# Reading the interface between a minibinder and a DsrE family protein

The target is a bacterial DsrE family protein: MSDRVVVIIGTGERDKALAGTMYAVNARKYGWLADVQLVFFGPSEALLLADEDLQEMVLEYGRQEGTALACRFVADRSGVREGLTELGVEVIYVGERISNLIRDGYVPMVW

The starting binder is an 85-residue minibinder: SNNLALVPPLEKAIAEVKAQLKVLVAQLDAVSEKLEDVKENGDPKSEEYKRKVSKYEAQMKAIRKPELPLAVKLFNLKKALKAAQ

The site combines the target's helical residues E52, Q55, E56, L59, G62, R63, R81, T85, E86 and L87, strand residues E90, V91 and I92, and loop residues T67 and G88. It mixes acidic side chains with hydrophobic patches, and two binder helices lie against it.

All structures and effects here come from computation, not experiment. Each variant is built on and compared with the reference, the best design so far. Target residues are labelled as such, and all others are the binder's.

## 1. L68->A and K82->F

If you try L68->A with K82->F, what outcome for binding do you anticipate?

Prediction: A large decline.

On helix 2 of the starting design, L68 rests against target G62 and R63, and K82 forms a salt bridge with target E52. The variant cannot be placed reliably. Lost packing and lost charge pairing are both plausible causes.

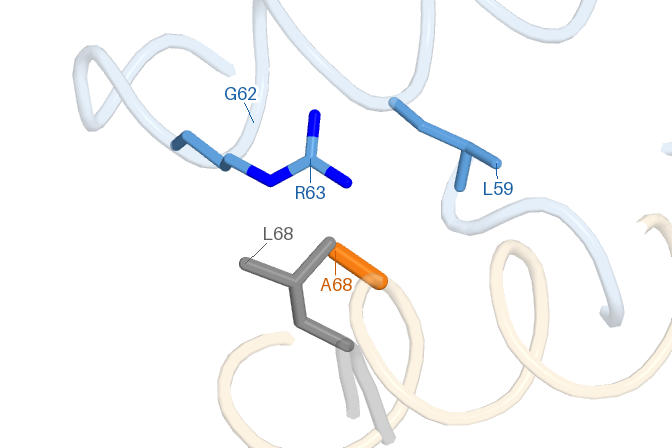
L68->A is overlaid on the earlier pose near target L59, G62 and R63, with the old side chain gray, the new one orange and target residues blue. Throughout, dashed lines are the polar contacts of just the one model drawn; the discussion ignores those that don't recur across predictions.

## 2. A71->Y and K79->L

How do A71->Y and K79->L affect recognition of the target?

Prediction: Recognition suffers greatly.

On helix 2, A71 nestles against target L87, while K79 only grazes target E52. No dependable binding arrangement emerges. Tyrosine may be too bulky for alanine's space, though the two mutations are not separated.

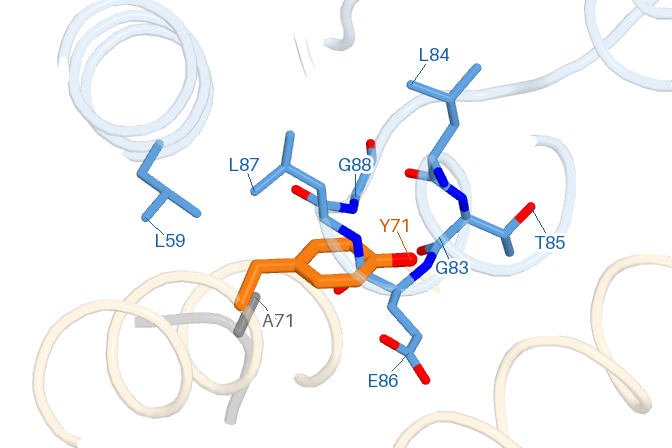
A71->Y is overlaid on the earlier pose beside target L59, E86, L87 and G88.

## 3. R64->K

How would you summarise the binding consequence of R64->K?

Prediction: Enhanced binding, and this variant becomes the reference.

R64, on helix 2, touches target T67 and pairs with target E90. Lysine keeps the first contact but loses the salt bridge, and D29 loses its bridge to target R81. These losses do not explain the gain.

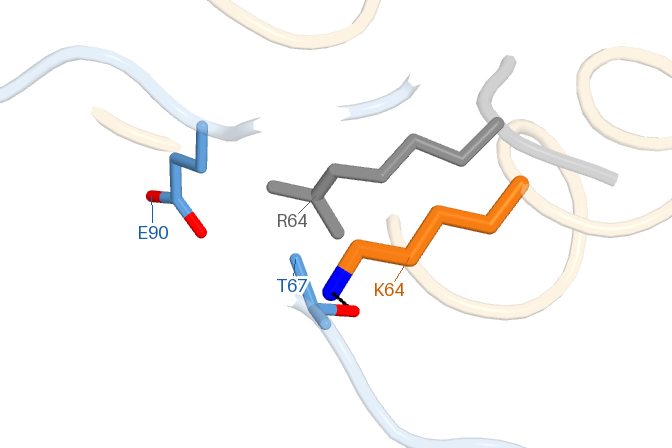
R64->K is shown with target T67 and E90.

## 4. L21->K and K82->T

If L21->K and K82->T are the only differences from the reference, does binding remain the same?

Prediction: No, it decreases.

On helix 1, K21 preserves leucine's contact with target E86 and adds a hydrogen bond to the backbone of target T85. T82 gives up the salt bridge to target E52.

Elsewhere, K18 and K79 gain bridges to target E86 and E56, respectively, while A71 leaves target L87 and F75 leaves target E52. The new polar contacts apparently fail to repay the losses.

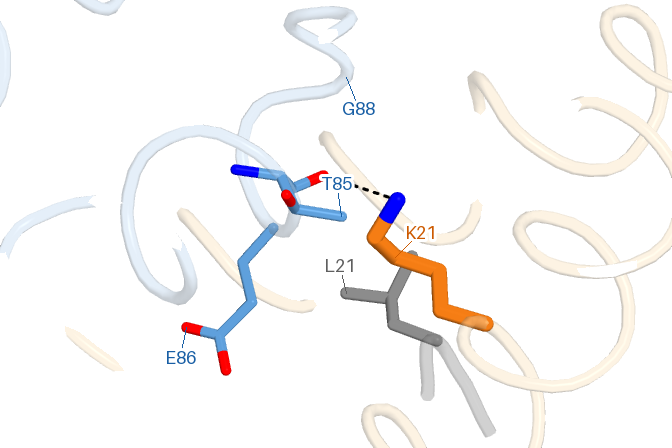
L21->K is shown with target T85, E86 and G88.

## 5. S32->H and L74->G

Does S32->H with L74->G improve binding, or is it a liability?

Prediction: It's a liability.

S32, on helix 1, hydrogen-bonds to target E90, and L74, on helix 2, leans on target E86. Neither replacement holds a lasting contact, although D29 regains its bridge to target R81. Glycine may also loosen the helix, because its flexible backbone makes folding more costly.

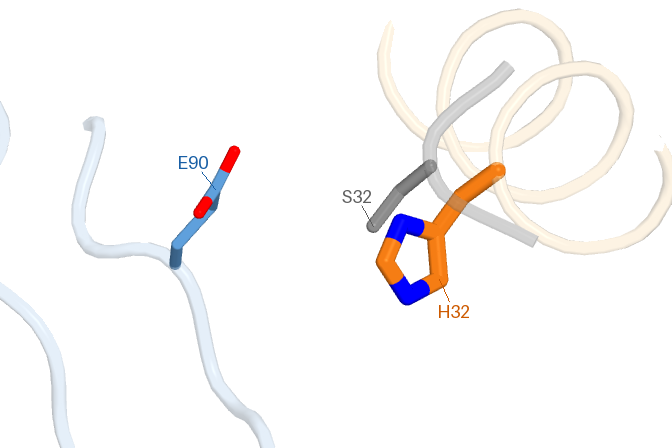
S32->H is shown with target E90.

## 6. K78->F

Which binds more tightly, the K78->F variant or the reference?

Prediction: The reference, by a wide margin.

K78, on helix 2, forms a salt bridge with target E86. Phenylalanine cannot pair with a carboxylate, and the variant finds no convincing placement. Because this mutation comes alone, it suggests that the charge pair matters.

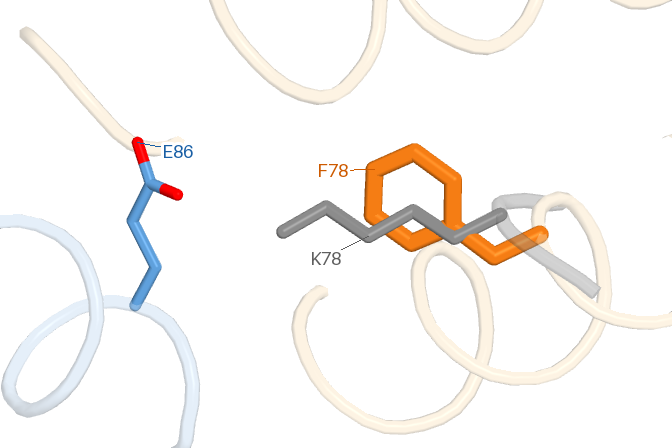
K78->F is shown with target E86.

## 7. L28->N and S32->R

What would you anticipate for binding from L28->N with S32->R?

Prediction: An improvement, and both mutations join K64 in the reference.

On helix 1, L28 has no consistent partner, whereas N28 hydrogen-bonds to target E90. R32 replaces serine's hydrogen bond to that glutamate with a salt bridge and also reaches target I92. A carboxylate can accept several hydrogen bonds, so the two probably complement each other, though neither earns the credit alone.

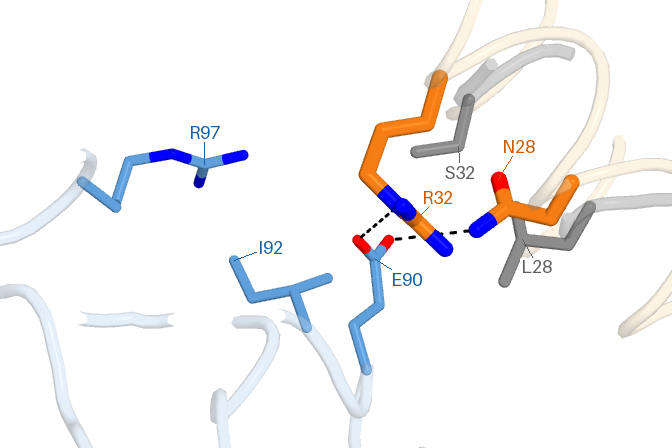
S32->R and L28->N are shown with target E90, I92 and R97.

## 8. L68->K and L74->Q

What do L68->K and L74->Q do to recognition?

Prediction: Recognition suffers badly.

The leucines supply packing, L68 against target G62 and R63, and L74 against target E86. The variant's position is uncertain, so its contacts are unknown. Both replacements are more polar, and lysine may also be repelled by target R63.

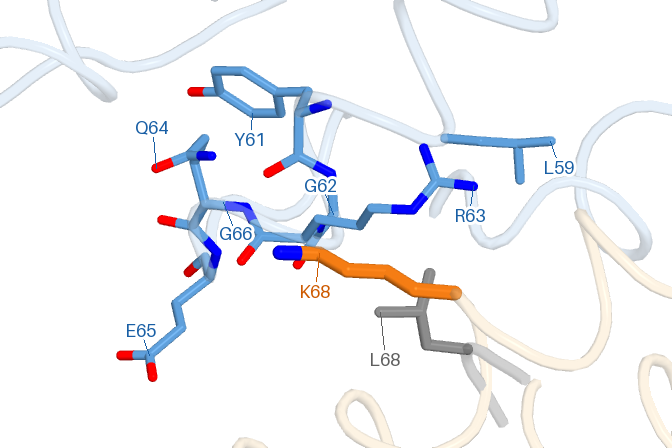
L68->K is overlaid on the earlier pose near target L59, G62, R63 and E65.

## 9. R32->D and A71->L

What is the binding consequence of R32->D with A71->L?

Prediction: Reduced binding.

D32 loses arginine's salt bridge and its contact with target I92, and puts a negative charge beside target E90. L71 spreads from target L87 onto target E86 and G88.

K18 and K61 gain salt bridges and K79 gains packing, but L21 and V72 lose their packing, and K64 loses a hydrogen bond to the backbone of target G88. Repulsion is a likely cause, and crowding at position 71 may contribute.

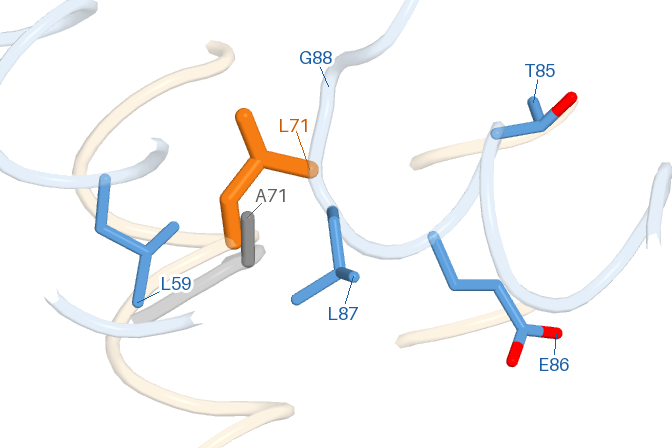
A71->L is shown with target L59, E86, L87 and G88.

## 10. L68->H and V72->E

With only L68->H and V72->E changed, does binding remain the same?

Prediction: Yes, about the same, so the reference stays.

H68 still touches target G62 but no longer target R63. E72 trades valine's contact with target L59 for a salt bridge to that arginine. The new charge pair may offset the lost packing.

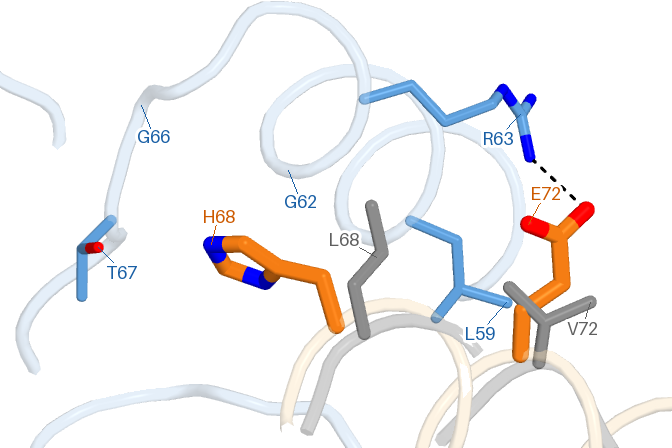
L68->H and V72->E are shown with target L59, G62 and R63.

## 11. L68->R and L74->Y

Does L68->R with L74->Y help binding, or is it a liability?

Prediction: It's a severe liability.

R68 lies against target G62 and E65 and hydrogen-bonds to their backbones, but lacks leucine's contact with target R63. Y74 keeps the packing against target E86 and adds a hydrogen bond. K18 gains bridges to target E82 and E86, and K64 touches target E90.

However, F75 loses target E52, and K78 loses its bridge to target E86. As variant 6 suggests, that bridge may be worth more than the additions.

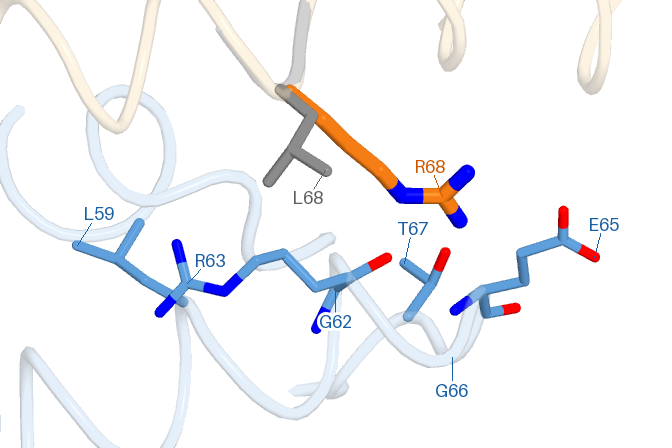
L68->R is shown with target G62, R63 and E65.

## 12. N28->P and M60->K

Which binds more tightly, the reference or the variant with N28->P and M60->K?

Prediction: The reference, by far.

N28 hydrogen-bonds to target E90, which M60 on helix 2 only brushes. The variant yields no trustworthy complex. Proline cannot donate that bond and tends to kink helices, making it the likelier culprit, although M60->K may contribute.

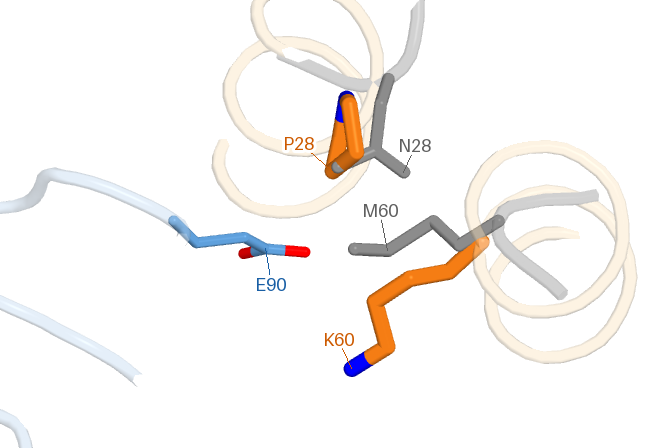
M60->K and N28->P are overlaid on the earlier pose near target E90.

## 13. K18->R and K64->S

If you try K18->R with K64->S, what do you expect for binding?

Prediction: A steep decline.

K18, on helix 1, lies against target E86. K64 touches target T67 and hydrogen-bonds to the backbone of target G88. The variant has no reliable placement. Arginine preserves charge, whereas serine sacrifices both charge and reach, so position 64 is the stronger suspect.

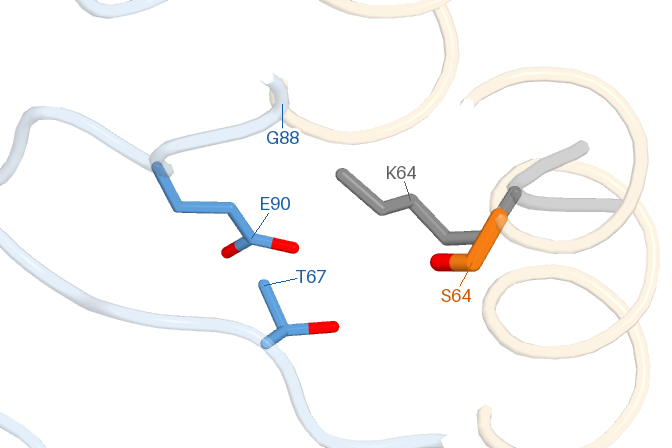
K64->S is overlaid on the earlier pose near target T67, G88 and E90.

## 14. K64->R

How does K64->R affect recognition?

Prediction: Recognition looks essentially the same, and K64 stays.

Arginine keeps the packing against target T67 and exchanges the backbone bond to target G88 for a hydrogen bond to target T67 and a bridge to target E90. Lysine's advantage in variant 3 may depend on its surroundings, which now include N28 and R32.

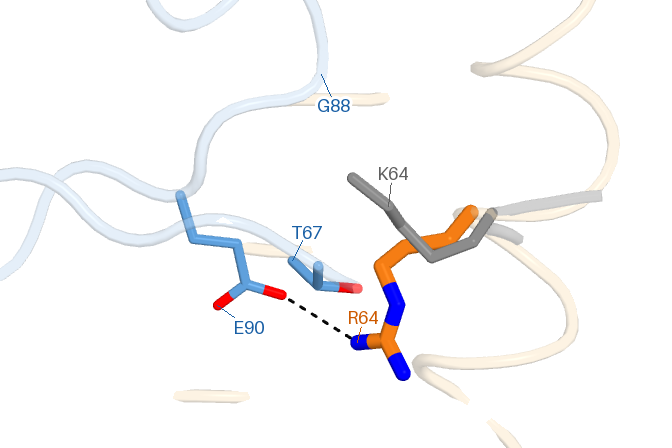
K64->R is shown with target T67, G88 and E90.

## 15. S54->A

How would you sum up the effect of S54->A on binding?

Prediction: Essentially unaltered binding, and S54 stays.

Neither side chain makes a persistent target contact from this helix 2 position, which is consistent with the outcome.

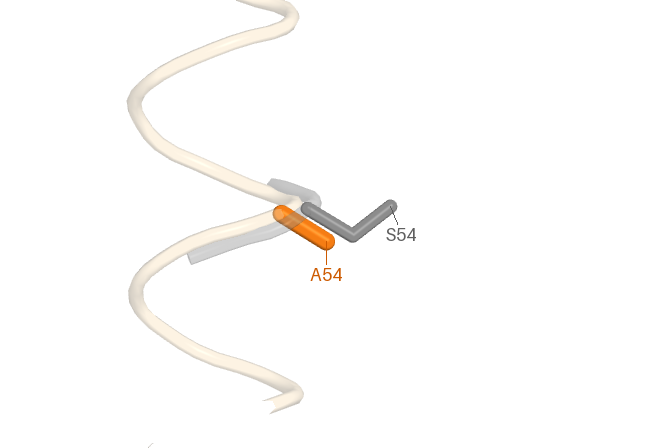
S54->A is shown with no target residue close enough to draw.

## 16. P66->Q and E67->I

If P66->Q and E67->I are the only differences, does binding remain the same?

Prediction: No, it increases, and both mutations are kept.

On helix 2, neither P66 nor Q66 holds a target contact. E67 skims target T85 and G88, and I67 skims only the latter. Nearby, K64 exchanges its backbone bond to target G88 for a hydrogen bond to target T67 and a bridge to target E90.

Similar contacts bring no gain in variant 14, so they are an incomplete explanation. Removing proline may steady the helix, and removing glutamate may suit this acidic site.

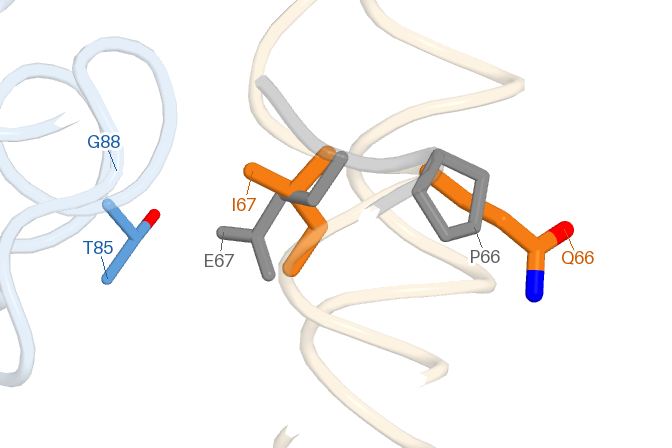
E67->I and P66->Q are shown with target T85 and G88.

## What this target wants from a binder

The best design overall carries L28->N, S32->R, R64->K, P66->Q and E67->I: SNNLALVPPLEKAIAEVKAQLKVLVAQNDAVREKLEDVKENGDPKSEEYKRKVSKYEAQMKAIKKQILPLAVKLFNLKKALKAAQ

It is predicted to bind far better than the start, with a confidently modelled interface.

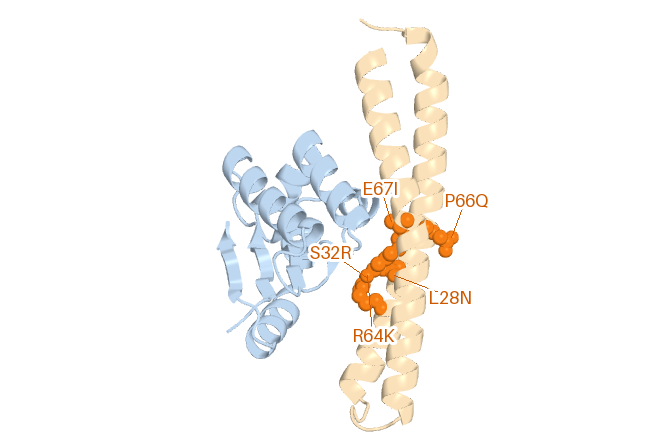
The final complex shows the target in pale blue, the binder in pale orange and side chains that differ from the start as orange spheres.

The predictions favor positive charges and hydrogen-bond donors facing the target's glutamates. N28, R32 and a long basic residue at 64 surround target E90, while K78 pairs with target E86 and K82 with target E52.

They also favor retaining the nonpolar contacts: L21 and L74 (alongside K18) against target E86, L68 against target G62 and R63, and a small A71 against target L87. V72 meets target L59, though H68 with E72 does about as well as L68 with V72. V25 on target T85 and F75 across target E52, Q55, E56 and L59 are never varied, so their importance is inferred from contacts alone.

The predictions argue against phenylalanine at 78. Less directly, because the mutations come in pairs, they disfavor an acid at 32, a short residue at 64, alanine or a positive charge at 68, bulk at 71, and proline or glycine within the helices. Added contacts count for little when they appear to displace established packing and salt bridges.